Client: The target is a DUF433 domain-containing protein from Cyanophyceae.

Target sequence: MSTTLTDIGTLIVSTPGICGGRPRITGTRMSVMSIAIDYNAGMTVEEILQEFPHLNLGQIYAALTYYHVNKFSIDQEITAYYEECDRLEKEQLNSLLASALKTKINPLLYKNKGVKDSSKN

Starting minibinder: SDDEKEVAAKKAELRRLLEEAKALRRELDHINDLLVVQAIRVIQHTRAVLKSDDPEFKGALIEIAEYRLKEIKKQLEKIKANQ

Predicted starting complex, target first:
Amino acid sequence: MSTTLTDIGTLIVSTPGICGGRPRITGTRMSVMSIAIDYNAGMTVEEILQEFPHLNLGQIYAALTYYHVNKFSIDQEITAYYEECDRLEKEQLNSLLASALKTKINPLLYKNKGVKDSSKN
Amino acid sequence: SDDEKEVAAKKAELRRLLEEAKALRRELDHINDLLVVQAIRVIQHTRAVLKSDDPEFKGALIEIAEYRLKEIKKQLEKIKANQ
Repeated sequence: MSTTLTDIGTLIVSTPGICGGRPRITGTRMSVMSIAIDYNAGMTVEEILQEFPHLNLGQIYAALTYYHVNKFSIDQEITAYYEECDRLEKEQLNSLLASALKTKINPLLYKNKGVKDSSKN
Repeated sequence: SDDEKEVAAKKAELRRLLEEAKALRRELDHINDLLVVQAIRVIQHTRAVLKSDDPEFKGALIEIAEYRLKEIKKQLEKIKANQ
């Protein structure tokens, strides 16, 4: 066996109890899912390198390769996380609207309706 | 000129929030995957607001981003306290 060549499969690991057992870059807590999300949102590999200077190009491409080979499963996890974030965002918007009602900040903004002014003149 | 100053101030605030969310995301990468995804959603949302030509709701979107970052930080502090 050659010690001068890296088996690309060793760059990604899954460990029970670390990142919920999800695939991650070996030696880090950077999950494949996290890298895939950044990439799918339009970050280039160059931008990912700049944001995470402890990573190298081989690690990033290994994560993206792993993602694309296992795309169905990883996309399901990403979708589930996005749905949870969207639910939390709705709850936070509702909280902000409730606060606006207390301060008379345009409480009809979400309905986009004019207020009948006969009682306010 | 006052309208130009107000638009510039809102853009500067959004850029500051974007950098804060990126810094928080980097801190979370070694701690909790769900919080990382929540921080990434704030980053994506803030970038979309910066690119948008719809000025009517920028103020409300800033408030939402600030609230979400505050909530993520609160959850991070709970995790640290339980370590």

Consultant: All the structures and binding outcomes here are computed predictions, not measurements.

Client: The first mutant is D29E. The binder's Asp29 sits in a loop, against the target's Met30. Is this mutation worth keeping for binding?

Consultant: Yes, predicted binding improves greatly. Glu29 still touches Met30 and adds a hydrogen bond to the target's Ser34, probably because its extra methylene brings the carboxylate within reach. Elsewhere, binder Tyr67 picks up target Leu96. This mutant becomes the template, the best design so far, on which further mutations are made.

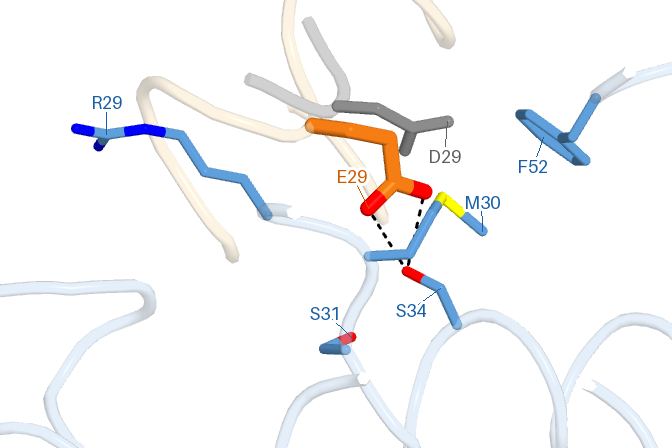
D29E, with the old side chain in gray, the new one in orange, and target residues including Met30 and Ser34 in blue. Here and below, any dashes link polar atoms that lie close in one sampled model; a bond that most other predictions lack is treated as absent in the text.

Client: The binder's Arg25, in helix 1, hydrogen-bonds to the backbone of target Ser34, forms a salt bridge with Asp38 and lies against Phe52. Would R25L disrupt binding?

Consultant: Yes, predicted binding is severely disrupted, and the template stays. The mutant has no reliable placement on the target, so its contacts can't be read. Leucine's side chain cannot hydrogen-bond, which suggests that hydrophobicity alone is not enough here.

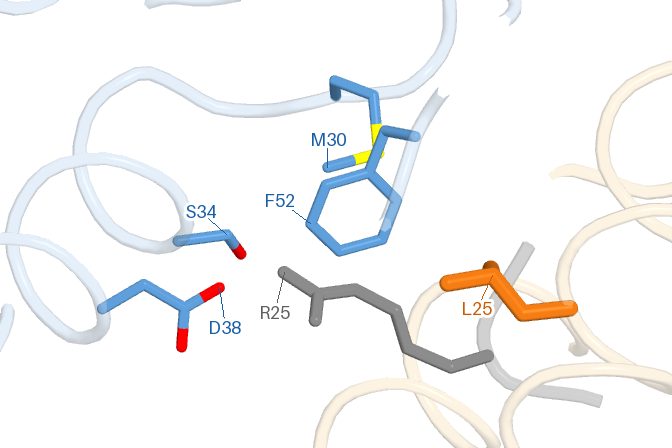
R25L beside target Ser34, Asp38 and Phe52.

Client: In the binder's loop, His30 rests against the target's Arg29 and makes a backbone hydrogen bond to it. Is binding preserved in the H30G mutant?

Consultant: Preserved and improved, the prediction says, so H30G joins the template. Gly30 only grazes target Cys19 and Arg29, while the binder's Glu29 now makes a backbone hydrogen bond to that arginine. Glycine's flexibility may let the loop settle more comfortably.

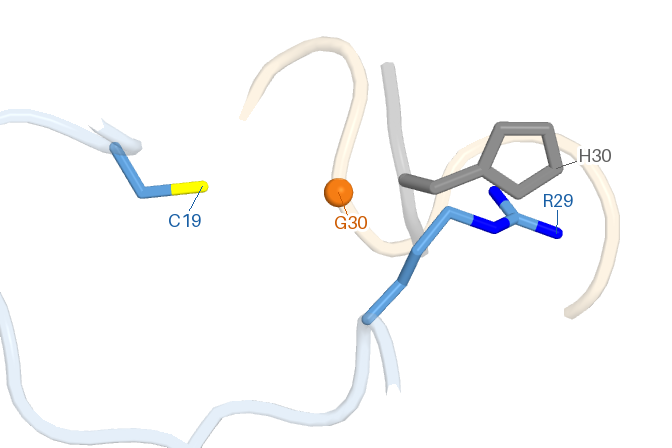
H30G with target Cys19 and Arg29.

Client: The binder's Glu29 now contacts target Arg29, Met30 and Ser34. Does E29R reduce binding?

Consultant: Yes, it sharply reduces predicted binding, so Glu29 stays. The new arginine touches target Arg29 and hydrogen-bonds to His54, leaving Met30 and Ser34 behind. Losing those contacts probably hurts, as may placing two positive charges together.

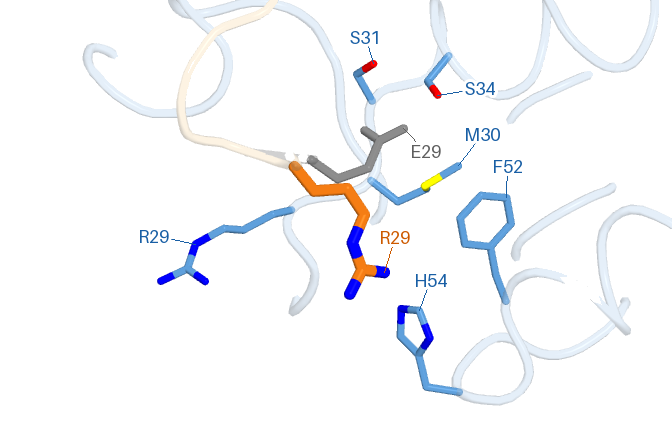
E29R among target Arg29, Met30, Ser34 and His54.

Client: Does E29H, replacing that same glutamate, leave less affinity than the template has?

Consultant: No, predicted affinity is about the same. His29 touches target Met30 and Phe52 and hydrogen-bonds to Ser34, which also gains a bond from binder Arg25. Reaching Ser34 while staying on Met30 seems to matter more than negative charge. The template keeps Glu29.

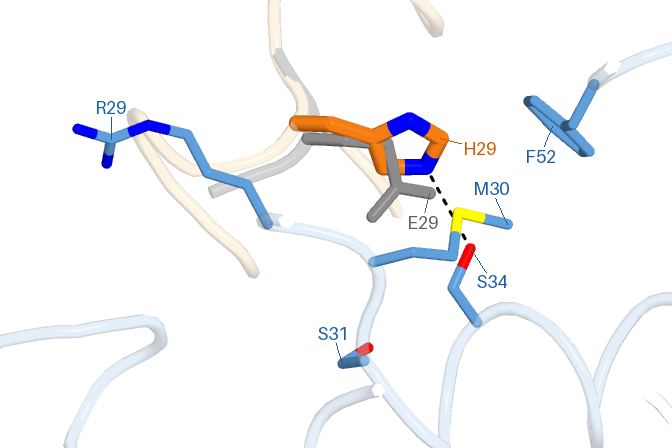
E29H near target Met30, Ser34 and Phe52.

Client: R25K changes the binder arginine that meets target Ser34, Asp38 and Phe52, and Y67L changes a helix 3 tyrosine lying against target Gln92. Would the pair be worth adopting?

Consultant: No, predicted binding declines steeply. Lys25 hardly engages arginine's three partners, whereas Leu67 contacts target Gln92 and Leu96. That points toward position 25, where positive charge alone may not suffice, but this mutant doesn't separate the two mutations.

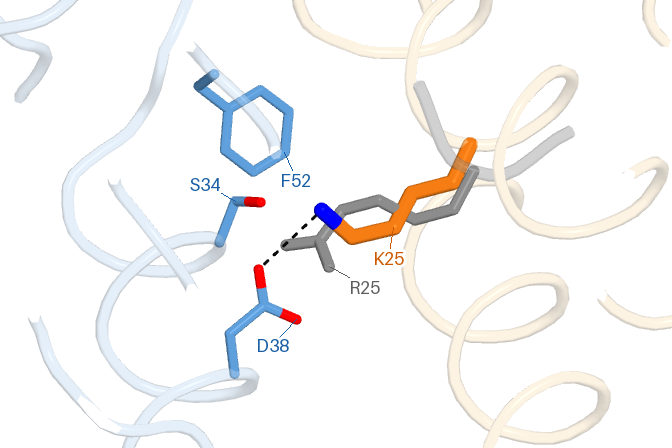
R25K with target Ser34, Asp38 and Phe52.

Client: Ile64, in the binder's helix 3, only brushes target Leu93 and Leu96. Would I64E disrupt binding?

Consultant: No, modelled binding looks undisturbed. Glu64 makes no lasting target contact, and elsewhere binder Asp33 meets target Met33. The isoleucine probably contributes little in this template, which stays as it is.

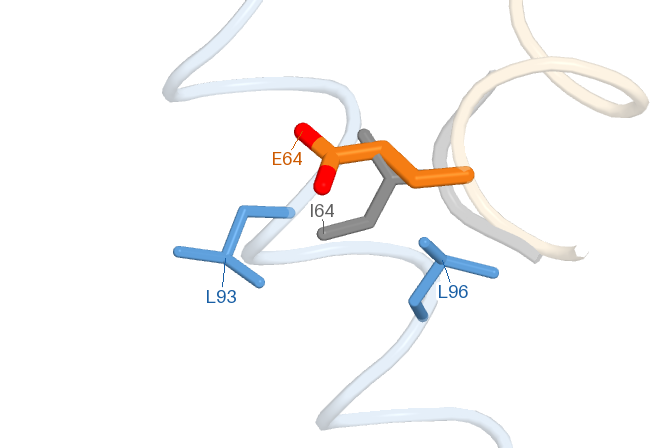
I64E near target Leu93 and Leu96.

Client: Lys22, in the binder's helix 1, lies against target Glu51 and forms a salt bridge with it. Is binding preserved with K22L?

Consultant: Yes, essentially preserved in the prediction. Leu22 loses the salt bridge but still touches Glu51, and binder Asp33 again meets target Met33. This charge pair appears dispensable, perhaps because binder Arg26 also pairs with Glu51. The template keeps Lys22.

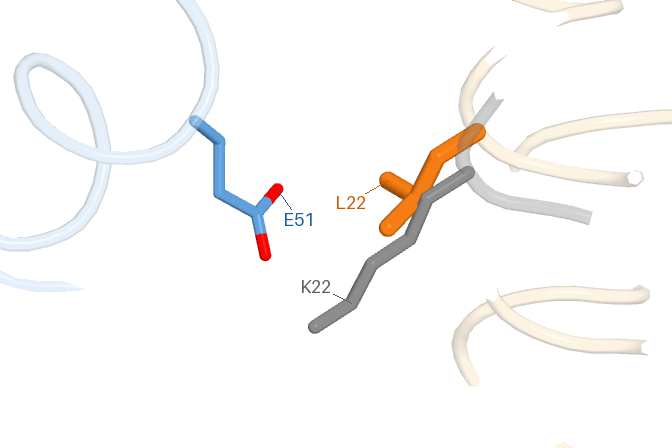
K22L beside target Glu51.

Client: The binder's Arg68, in helix 3, rests on target Glu89. Does R68K reduce binding?

Consultant: No, predicted binding holds. Lys68 keeps the contact and forms a salt bridge with Glu89, and binder Asp33 touches target Met33 here too. Either long, positive side chain seems to suit this acidic neighbor, and Arg68 remains.

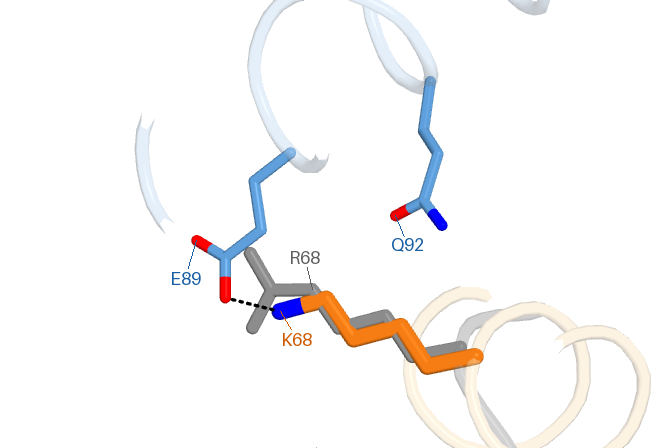
R68K with target Glu89 and Gln92.

Client: In the binder's helix 3, Glu63 skims target Leu96 and Glu71 skims target Gln92. Does a mutant with both E63N and E71R retain less affinity than the template?

Consultant: No, its computed affinity is much the same. Asn63 has no stable partner, Arg71 still only skims Gln92, and the contact between binder Asp33 and target Met33 recurs. Both positions look peripheral, and neither mutation is kept.

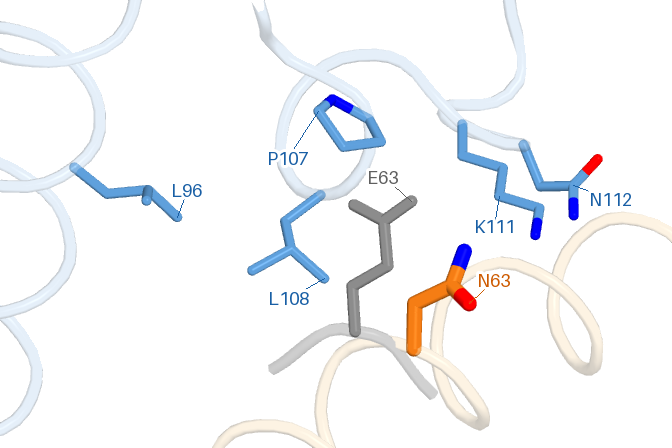
E63N with target residues including Leu96.

Client: R25D puts an acid where the binder meets target Ser34, Asp38 and Phe52, while I40Q replaces a helix 2 isoleucine touching target Ile37. Are they worth keeping together?

Consultant: No, predicted binding falls a long way, and no trustworthy bound arrangement emerges. Asp25 could be repelled by the target's Asp38, and Gln40 would put a polar group against a hydrophobic one. Either or both may be responsible.

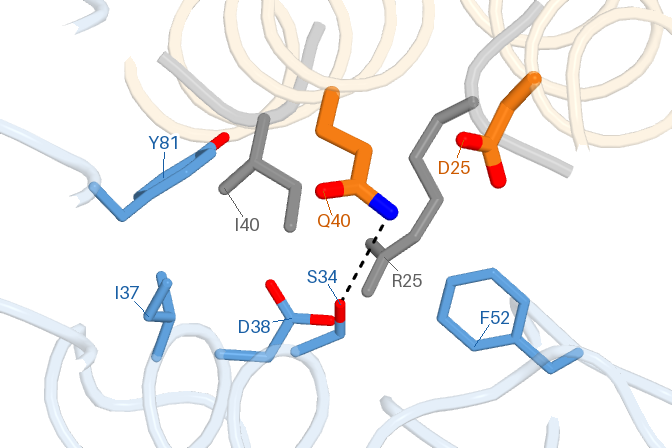
R25D and I40Q with target Ser34, Ile37, Asp38 and Phe52.

Client: Phe57 and Leu61, in the binder's helix 3, have no consistent contact with the target. Would F57V with L61Y disrupt binding?

Consultant: No, the pair enhances predicted binding, and both enter the template. Val57 nestles against target Lys104 and Ile105, and Tyr61 against Leu109. Binder His45 gains a hydrogen bond to the backbone of that leucine, binder Gln44 bonds to target Tyr82, and binder Asp33 touches target Met33. Covering this largely hydrophobic helical stretch is the likely benefit, though neither mutation can be credited alone.

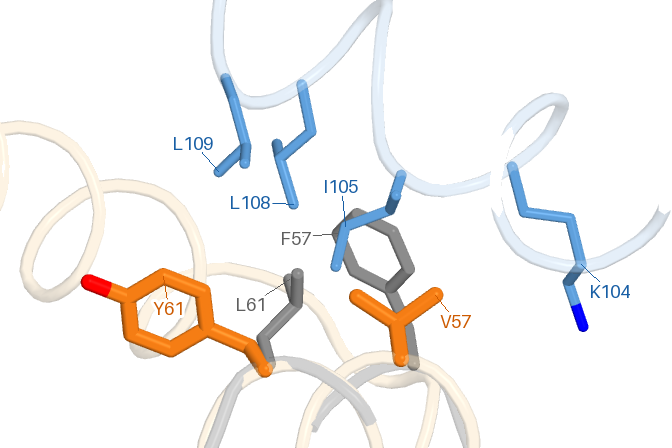
F57V and L61Y near target Lys104, Ile105 and Leu109, with the old binder laid onto the new pose.

Client: The binder's loop residue Ile31 grazes target Arg29. Its Arg41, in helix 2, touches target Tyr82 and Cys85 and forms salt bridges with Asp86 and Glu89. Is binding preserved with I31V plus R41W?

Consultant: No, predicted binding is reduced, and neither is kept. Val31 lightly touches target Cys19 and Arg29. Trp41 lies against target Cys85, Glu89 and Leu109 without the salt bridges, and several contacts elsewhere rearrange. Lost charge pairing is a plausible cause, but I31V can't be excluded.

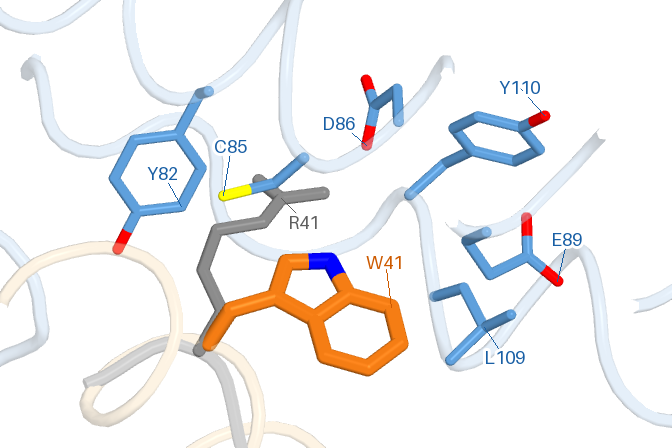
R41W among target Cys85, Asp86, Glu89 and Leu109.

Client: What about R41H alone, replacing that salt-bridging arginine? Does it retain less affinity than the template?

Consultant: Yes, it is predicted to retain less, so Arg41 stays. His41 touches target Tyr82, Cys85 and Glu89 and hydrogen-bonds to Asp86, while binder His45 gains a bond to Glu89. Histidine is mostly neutral, and hydrogen bonds apparently don't replace salt bridges at this acidic patch.

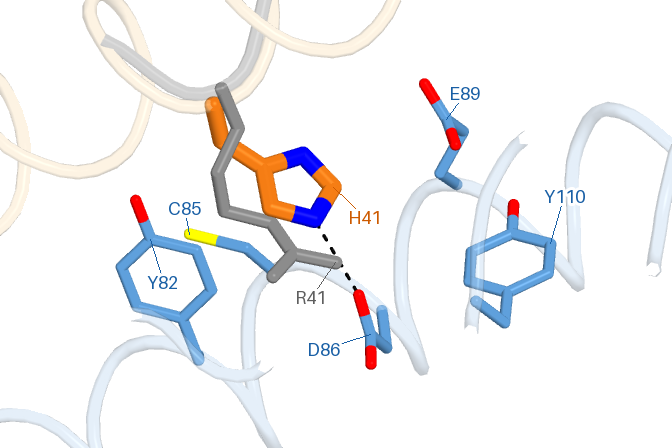
R41H among target Tyr82, Cys85, Asp86 and Glu89.

Client: Ala48, in the binder's helix 2, touches target Leu108. Would A48V be worth adopting?

Consultant: Not especially; predicted binding barely changes. Val48 touches the same leucine, so its extra bulk seems to find nothing new. The template keeps alanine.

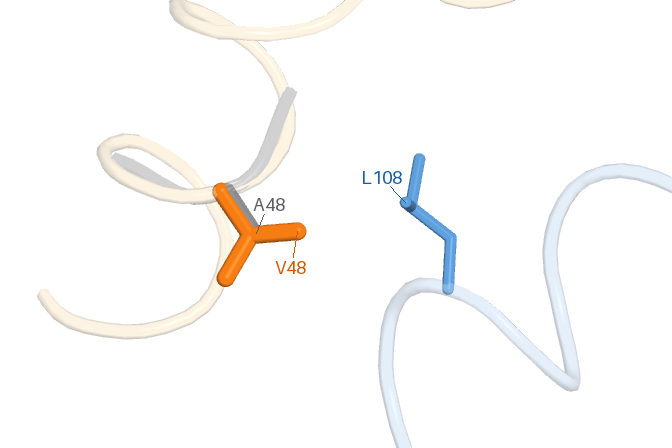
A48V beside target Leu108.

Client: Val37, also in the binder's helix 2, sits against target Tyr81, Tyr82 and Cys85. Would V37S disrupt binding?

Consultant: Yes, modelled binding is badly disrupted, so valine stays. Ser37 makes only glancing contact with target Met33, Tyr81 and Cys85. Binder Ile40 also loses target Ser34, and binder Arg68 trades its salt bridge with target Glu89 for a hydrogen bond to Gln92. Serine is probably too small and polar for this hydrophobic spot.

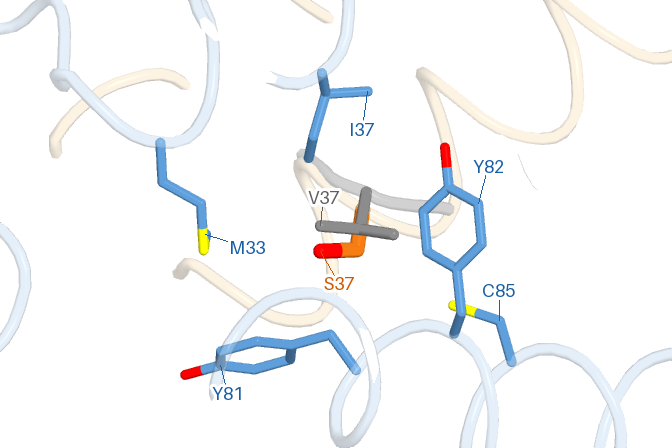
V37S near target Met33, Tyr81, Tyr82 and Cys85.

Client: Does V37F, putting a larger side chain against those same target residues, reduce binding?

Consultant: Yes, it reduces predicted binding, though less drastically than serine. Phe37 reaches target Met33, Ile37 and Ile78 as well as both tyrosines, but gives up Cys85, and binder Ile40 again loses target Ser34. The ring may nudge the helix out of its preferred seat. Val37 remains in the template.

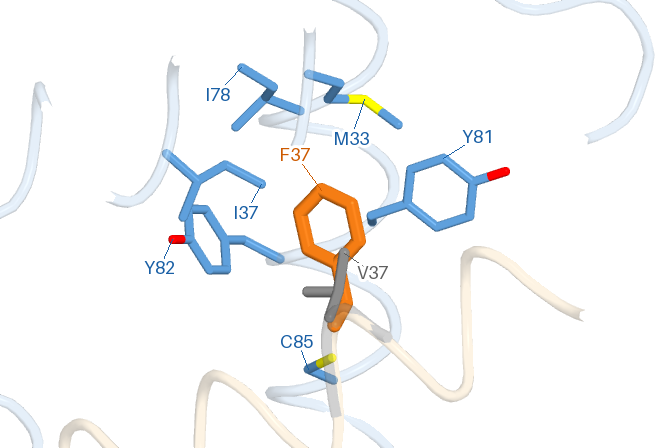
V37F among target Met33, Ile37, Ile78, Tyr81 and Tyr82.

Client: R25V replaces the binder arginine that contacts target Ser34, Asp38 and Phe52. Does this mutant retain less affinity than the template?

Consultant: Yes, far less by prediction, and it is set aside. Val25 has no persistent target contact and the binder shifts, its Asp33 losing target Met33 and its His45 losing target Leu109. A short, nonpolar side chain seems unable to anchor helix 1.

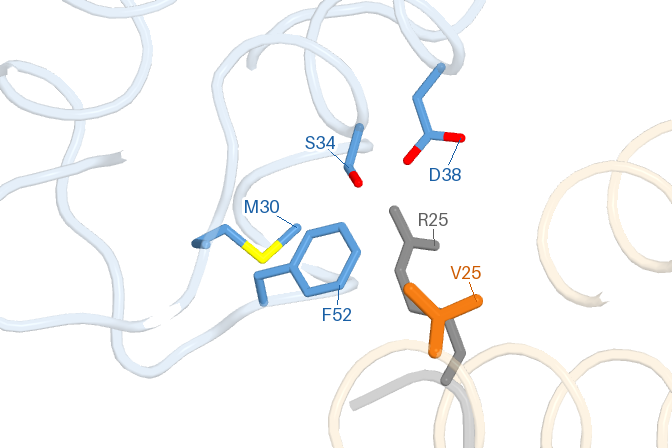
R25V near target Ser34, Asp38 and Phe52.

Client: Would R25H, at that same arginine, be worth keeping?

Consultant: Not especially; predicted binding is about level, so Arg25 stays. His25 hydrogen-bonds to target Ser34 and lies against Phe52, without the Asp38 salt bridge. A flat, polar group that serves both Ser34 and Phe52 may therefore be what counts. New contacts could also compensate: binder Glu29, Val37 and Arg47 reach target Ser31, Met33 and Glu51, respectively.

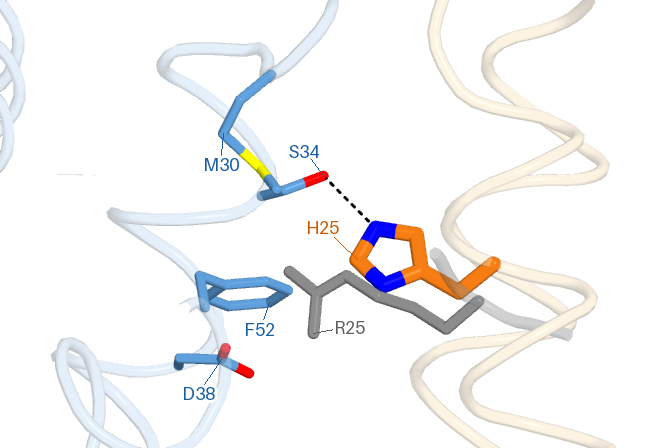
R25H beside target Ser34, Asp38 and Phe52.

Client: Which design is best overall?

Consultant: The template carrying D29E, H30G, F57V and L61Y. Its predicted binding is far better than the starting design's, and its interface is modelled with confidence.

Final sequence: SDDEKEVAAKKAELRRLLEEAKALRRELEGINDLLVVQAIRVIQHTRAVLKSDDPEVKGAYIEIAEYRLKEIKKQLEKIKANQ

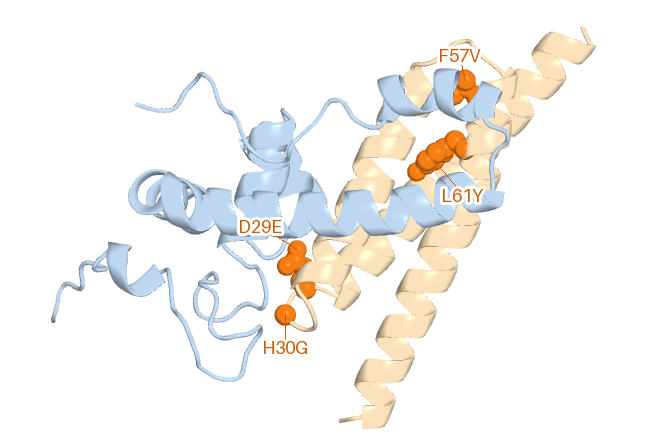
The final complex, with the target in pale blue, the binder in pale orange and the side chains that differ from the start as orange spheres.

Client: So what does this target want from a binder?

Consultant: The predictions favor arginine or histidine at binder position 25, hydrogen-bonding to target Ser34 and lying against Phe52. At 29 they favor glutamate or histidine, reaching target Met30 and Ser34, with glycine next door at 30. Position 37 does best with compact, hydrophobic valine against target Tyr81, Tyr82 and Cys85, and 41 with arginine facing target Asp86 and Glu89. Together, binder Val57 and Tyr61 extend the interface over target Lys104, Ile105 and Leu109. Binder positions 22, 48, 63, 64, 68 and 71 tolerate the mutations tried.

The predictions disfavor leucine or valine at 25, aspartate or arginine at 29, serine or phenylalanine at 37, and histidine at 41. Lysine or aspartate at 25 and tryptophan at 41 also look risky, though each appears only alongside another mutation.